Designing a nanobody against an ArsR family regulator

The site on this target, an ArsR family transcriptional regulator from Thermoprotei, mixes greasy side chains with acidic and basic ones across helices, strands and loops. A binder has to cover the nonpolar surface without leaving charges or polar groups buried and unpartnered. All structures and binding outcomes here are computed estimates, and none has been measured.

Target: MVKIKIEDVLPSGERISITLEGREVNKRRIMQILDLLKIMGSPPSFKEEKLGETIWRIIVENYGDGSWFTSRELLLSLERELGINVKLNTVATYLLRFYRRGLLERDKVSGYGIKYRLKAFSTTLT

Starting nanobody: QVQLVESGGGSVQAGGSLRLSCAASGRTRSILIVAWFRQAPGKERENVAVIFWKGGRTYYAESVKGRFTISRDNAKNTVYLQMNSLKPEDTAVYYCAAQDPYEYYRNGGKGFAYWGQGTQVTVSS

The predicted pose of the binder on its target:
Amino acid sequence: MVKIKIEDVLPSGERISITLEGREVNKRRIMQILDLLKIMGSPPSFKEEKLGETIWRIIVENYGDGSWFTSRELLLSLERELGINVKLNTVATYLLRFYRRGLLERDKVSGYGIKYRLKAFSTTLT
Amino acid sequence: QVQLVESGGGSVQAGGSLRLSCAASGRTRSILIVAWFRQAPGKERENVAVIFWKGGRTYYAESVKGRFTISRDNAKNTVYLQMNSLKPEDTAVYYCAAQDPYEYYRNGGKGFAYWGQGTQVTVSS
Repeated sequence: MVKIKIEDVLPSGERISITLEGREVNKRRIMQILDLLKIMGSPPSFKEEKLGETIWRIIVENYGDGSWFTSRELLLSLERELGINVKLNTVATYLLRFYRRGLLERDKVSGYGIKYRLKAFSTTLT
Repeated sequence: QVQLVESGGGSVQAGGSLRLSCAASGRTRSILIVAWFRQAPGKERENVAVIFWKGGRTYYAESVKGRFTISRDNAKNTVYLQMNSLKPEDTAVYYCAAQDPYEYYRNGGKGFAYWGQGTQVTVSS
């Protein structure tokens, strides 16, 4: 009977303990568990980075000429062109983040929402 | 990869005109923005004009508005800077630069991925 115990503390502070028991312990199984621990230690923002990059690419493809767009228009593009189903609030949040990062400029439409476009010039390039 | 080659620099009297060219080659479809920068002796490099590769929207530094025009020739993959009413303070090395969408996203609009070698413009009194 072979018993192997793998213990770790994730970046979240969570403790993990995994025990394998048997007449023989499979090396592939141990490597799979170590790979899983690497994945579980990955920050949650990895999925958000992928979506943000995808949203940015659609902005460039559809509005790369500097034309105005809304979060609603961009949501429709994500659904229609890429089959991505996210909430309007999610799209709006990414657009606000892009604006705060200096990638977009915006204009508030009276009572009806916010329009965005690619920022034409950055003074930080000196 | 994108390569940029400037040309058209030279010497001119104040009040004269020059046209700079920036010929792009390689993966030009990855270009989001093309800009002209200039650097005078002892000064920091400054942005002069910007054009969006798609659609042609433009931006100018206040010091050159009304005198300089940036444009793009789709058939030649070339961006131009037409400089009119030149002044001695326009004397500088002029660089063209290009930004691709990924680098623009990663750096928050702060950097350009590709640069030309520069072309000297000298404006005498």

Numbering is sequential along each chain, with no antibody scheme applied. Residues belong to the binder unless marked as the target's, and CDR1, CDR2 and CDR3 are its binding loops. Each candidate is made from and compared with the working design, the best so far.

1. A colleague expects L32->Y, Y59->P and Y104->G together to bind more poorly than the starting design. Do the predictions agree? Result: Yes, predicted binding is weaker. In CDR1, Y32 settles against target V60 and L118, which leucine only grazes. However, CDR2's Y59 gives up its contact with target F121, and CDR3's Y104 its hold on target W56 and L103. Removing these rings plausibly outweighs the gain, though no substitution is tested alone. The starting design stays.

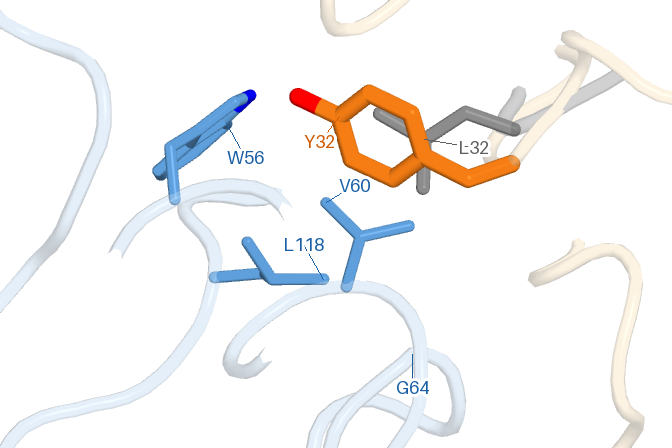
L32->Y beside target W56, V60, G64 and L118, with the old side chain gray, the new one orange and target residues blue. Only one of the repeated predictions is pictured each time, with dashes for its possible hydrogen bonds; the text goes by what most predictions agree on, which may be fewer bonds.

2. Weaker or stronger: the binder with R57->K, K110->R and F112->Y? Result: Neither; predicted binding is about the same. In CDR2, R57 forms a salt bridge with target E105 but also lies against the like-charged target R117. Lysine leaves both for target G66, so lost attraction and relieved repulsion may cancel. CDR3 positions 110 and 112 only skim the target's tail before and after. None of these is kept.

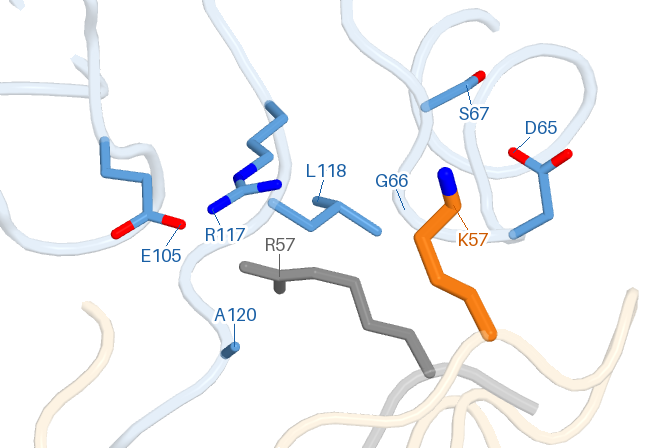
R57->K near target G66, E105 and R117.

3. Is binding expected to diminish with F52->M? Result: Yes, it is predicted to diminish. Either side chain at this CDR2 position rests on target L118 and A120, so the contacts do not explain the loss. A rigid ring may fill the space better than a flexible chain. F52 stays.

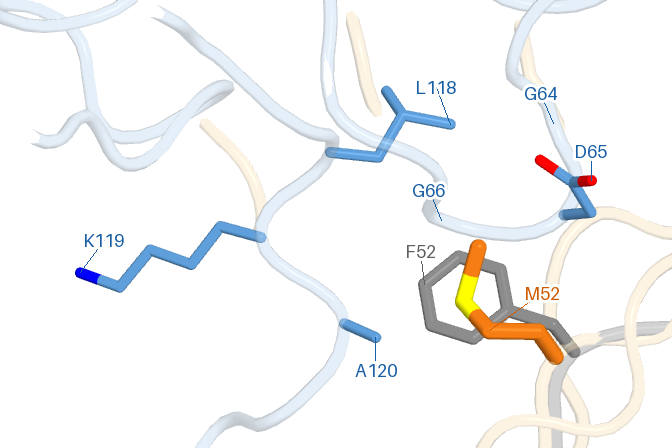
F52->M with target L118 and A120.

4. What is the verdict on P101->H: tighter, looser or the same? Result: Tighter, by prediction. This CDR3 residue keeps its backbone hydrogen bond to target W56 and its contact with target V60. The gains lie elsewhere: L32 meets target V60, I33 meets target F121, and K54 hydrogen-bonds to the target V60 backbone, although F52 leaves target A120. Replacing proline may let the loops settle differently. H101 enters the working design.

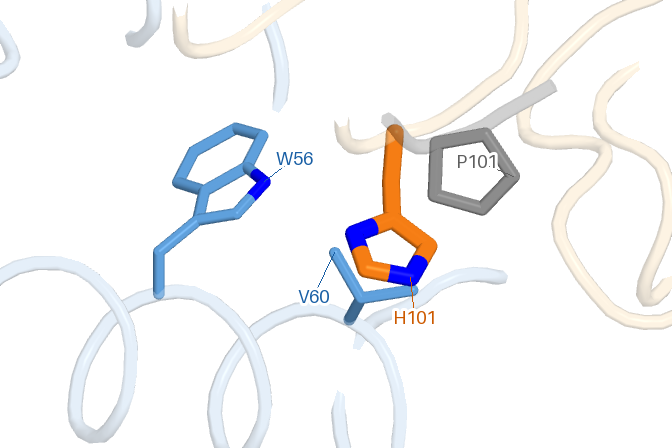
P101->H with target W56 and V60.

5. Is L32->R a help, a hindrance or neither? Result: A large hindrance to predicted binding. Arginine trades leucine's nonpolar contact with target V60 for a hydrogen bond to the target K119 backbone. R57 also loses its salt bridge with target E105 and its backbone bond with target D65. A charge seems ill suited to this greasy spot, and a new bond from Y104 to the target G102 backbone does not compensate. L32 stays.

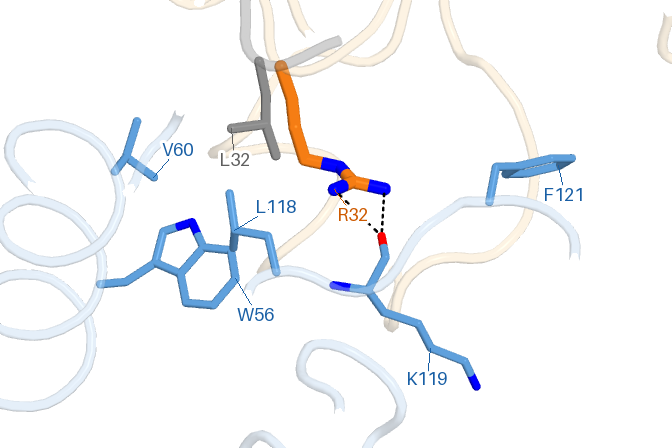
L32->R among target V60, L118 and K119.

6. Is the interaction likely to be reinforced by H101->E? Result: No, it is predicted to be undermined. The bond to target W56 and the contact with target V60 persist, and K54 even gains a salt bridge with target E61. The contacts therefore offer no explanation, and an added salt bridge is no guarantee of improvement. H101 stays.

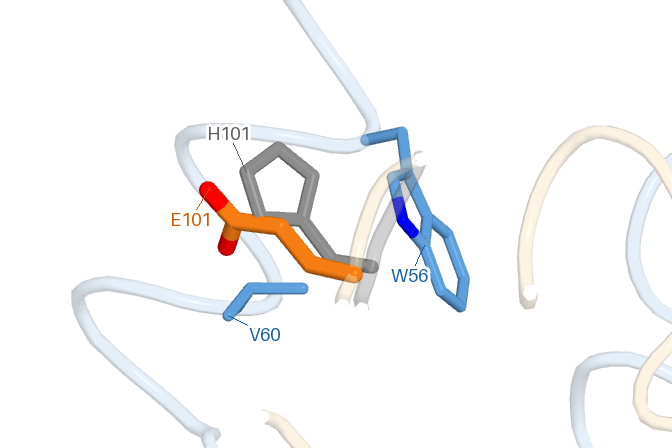
H101->E with target W56 and V60.

7. A colleague suspects that I33->F weakens binding. Is that the prediction? Result: No, modelled binding is stronger. This CDR1 side chain moves from target F121 to target A120, which F52 also regains. Target A120 is small, so the rings can plausibly close around it, outweighing R57's lost hydrogen bonds to the backbone at target D65 and L118. F33 joins H101 in the working design.

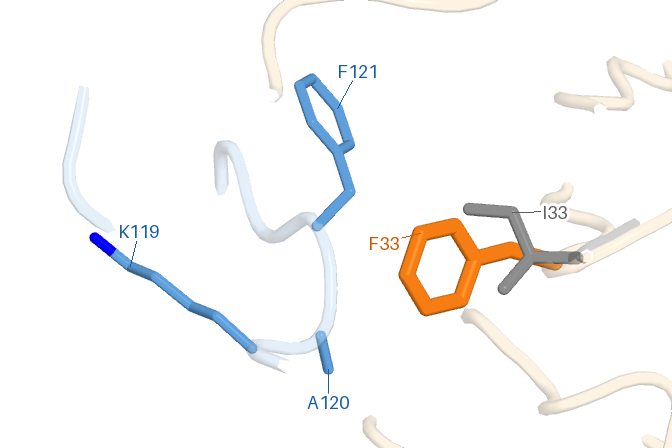
I33->F beside target A120 and F121.

8. Weaker or stronger with G108->R, G109->Q and F112->D, all in CDR3? Result: Much weaker, as computed. R108 presses against target R101, bringing like charges together where glycine only brushes past. Q109 makes no lasting contact, D112 forfeits phenylalanine's contact with target F121, and Y105 leaves target L103. Repulsion and lost nonpolar cover may both contribute, but their shares are unknown. The candidate is set aside.

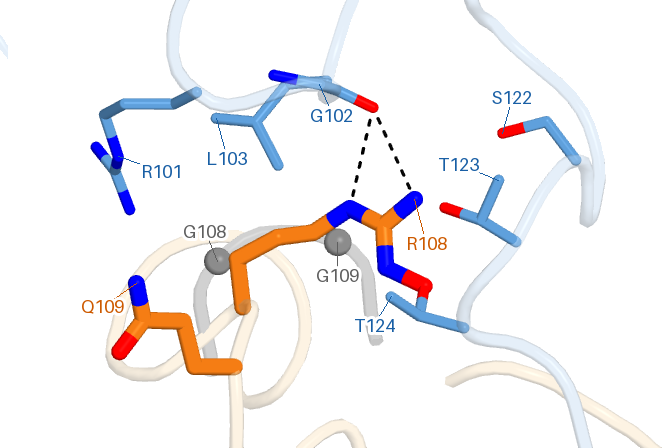
G108->R and G109->Q near target R101, G102 and L103.

9. Is binding diminished by H101->Y, N107->G and A113->N, all in CDR3? Result: No, predicted binding is about level. Y101 keeps the backbone bond and spreads from target V60 onto target W56 and R57, while positions 107 and 113 have no lasting contact in either form. Broader contact brings no net gain in this combination, so the working design is unchanged.

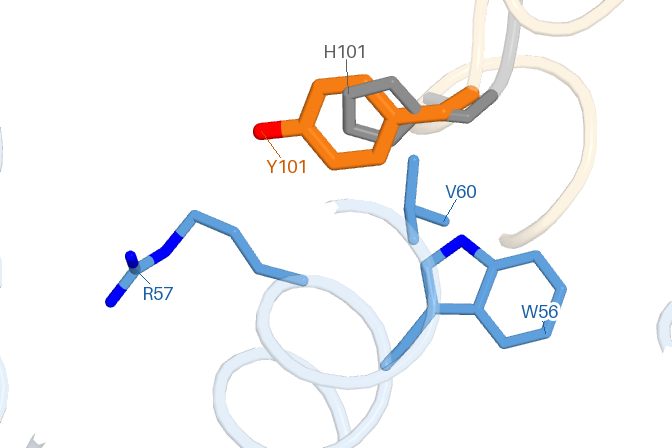
H101->Y with target W56, R57 and V60.

10. Does Y104->M make binding tighter, looser or the same? Result: About the same, by prediction. Methionine covers target W56 and L103 as tyrosine does, but cannot keep the hydrogen bond to the target K119 backbone, and Y105 slips off target L103. Nonpolar cover appears to matter more here than the ring or its hydroxyl. Y104 stays in the working design.

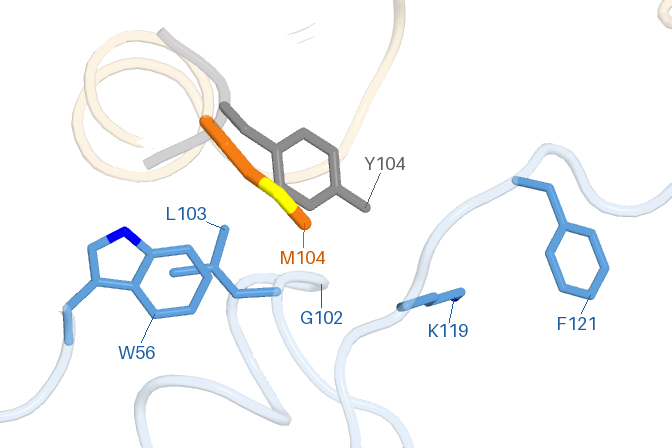
Y104->M with target W56, L103 and K119.

11. Would G108->L help, hinder or do neither? Result: It hinders modelled binding. Leucine leans on target R101, which glycine scarcely reaches, and Y105 loses its backbone hydrogen bond to that residue. Leucine is uncharged, so crowding or altered loop shape is a likelier cause than repulsion. G108 stays.

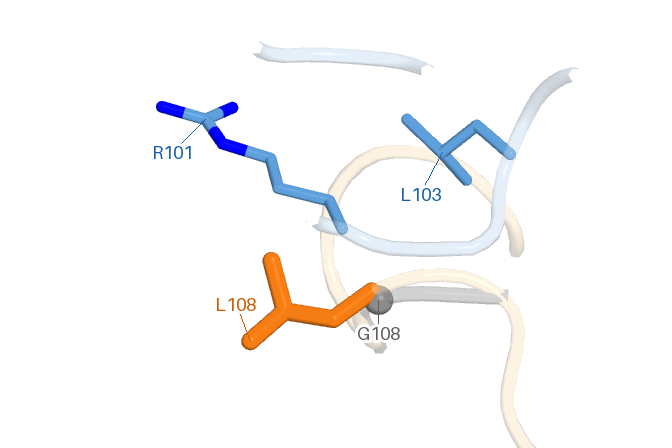
G108->L beside target R101 and L103.

12. Is G108->Y likely to reinforce the interaction? Result: No, the prediction is weaker binding. Tyrosine lies against target R101, and Y105 gains contact there too, so lost contacts are not the explanation. The loop may depend on backbone angles that glycine adopts most easily. G108 is retained.

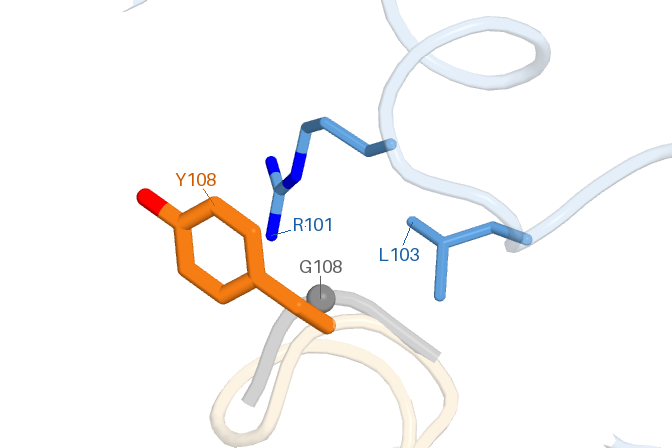
G108->Y beside target R101 and L103.

13. A colleague thinks V50->L, Y59->D and Y105->V together bind more poorly. Is that borne out? Result: Yes, predicted binding is far weaker. In CDR2, L50 gains contact with target A120 and F121, while position 59 moves from the first to the second. In CDR3, V105 still meets target W56 and L103 but loses tyrosine's reach to target E53 and F98 and the backbone bond to target R101. The binder reorients, and H101 loses its bond to target W56. Shrinking Y105 is a plausible cause, though it is not isolated. Nothing is kept.

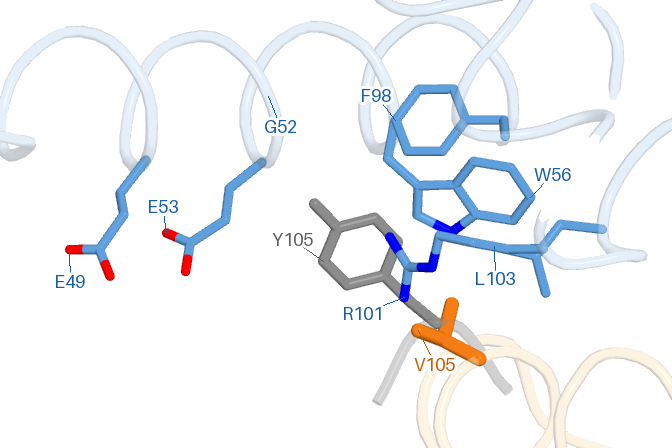
Y105->V among target E53, W56, F98, R101 and L103.

14. Weaker or stronger with H101->E, Y104->M and F112->Y? Result: Stronger, as computed. E101 and M104 preserve the contacts with target W56, V60 and L103, though the bond to target K119 goes. Y112 exchanges contact with target F121 for a hydrogen bond to the target A120 backbone. The binder sits differently: V50 meets target A120 and F121, and R57 leaves the like-charged target R117 and bonds to the target D65 backbone. In earlier candidates E101 alone hurts, M104 alone is neutral and Y112 belongs to a neutral set, so the benefit seems to depend on context. All three enter the working design.

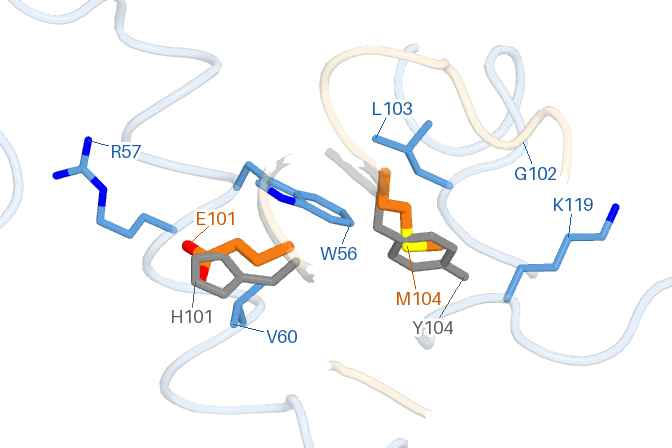
Y104->M and H101->E with target W56, V60 and L103, the old binder laid onto the new pose.

15. Is binding diminished by G108->K? Result: Yes, in the prediction it is. Lysine, like glycine, only skirts target R101, G102 and L103, and Y105 loses contact with target G52. Charge near target R101 may contribute, but since uncharged replacements also fare worse, losing glycine is the simpler explanation. G108 stays.

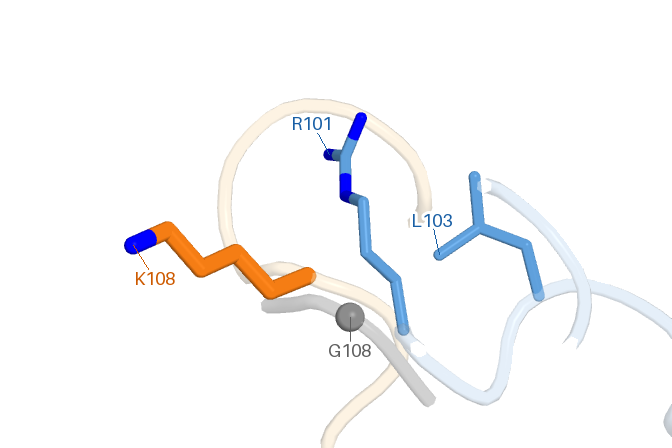
G108->K near target R101 and L103.

The best design is candidate 14, which differs from the start by I33->F, P101->E, Y104->M and F112->Y. Its predicted binding is far better than the start's, and its interface is modelled with confidence.

Final nanobody: QVQLVESGGGSVQAGGSLRLSCAASGRTRSILFVAWFRQAPGKERENVAVIFWKGGRTYYAESVKGRFTISRDNAKNTVYLQMNSLKPEDTAVYYCAAQDEYEMYRNGGKGYAYWGQGTQVTVSS

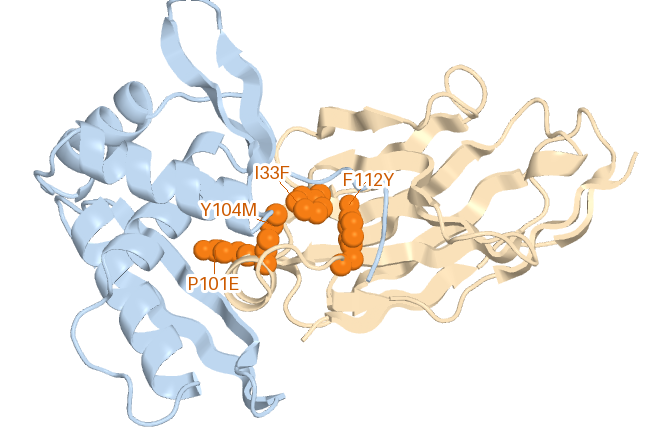
The final complex, with the target pale blue, the binder pale orange and side chains that differ from the start as orange spheres.

The predictions favor nonpolar cover over two areas of this target. Around target W56, V60, F98 and L103, they favor leucine at 32, tyrosine or methionine at 104, and the long reach of Y105, although the evidence for that tyrosine comes from a combined change. Position 101 bonds to target W56 through its backbone and accepts several side chains: histidine beats proline, and glutamate gains only in company. Around target L118, A120 and F121, they favor phenylalanine at 33 and 52, supported by V50 and by Y112's hydrogen bond.

Polar contacts complete the final model: R29 pairs with target D8, R57 pairs with target D65, K54 bonds to the target E61 backbone, and Y59 bonds to target R117, though none is tested alone. The predictions disfavor arginine at 32, methionine at 52, combinations that strip aromatic rings from the interface, and every tested replacement for glycine at 108.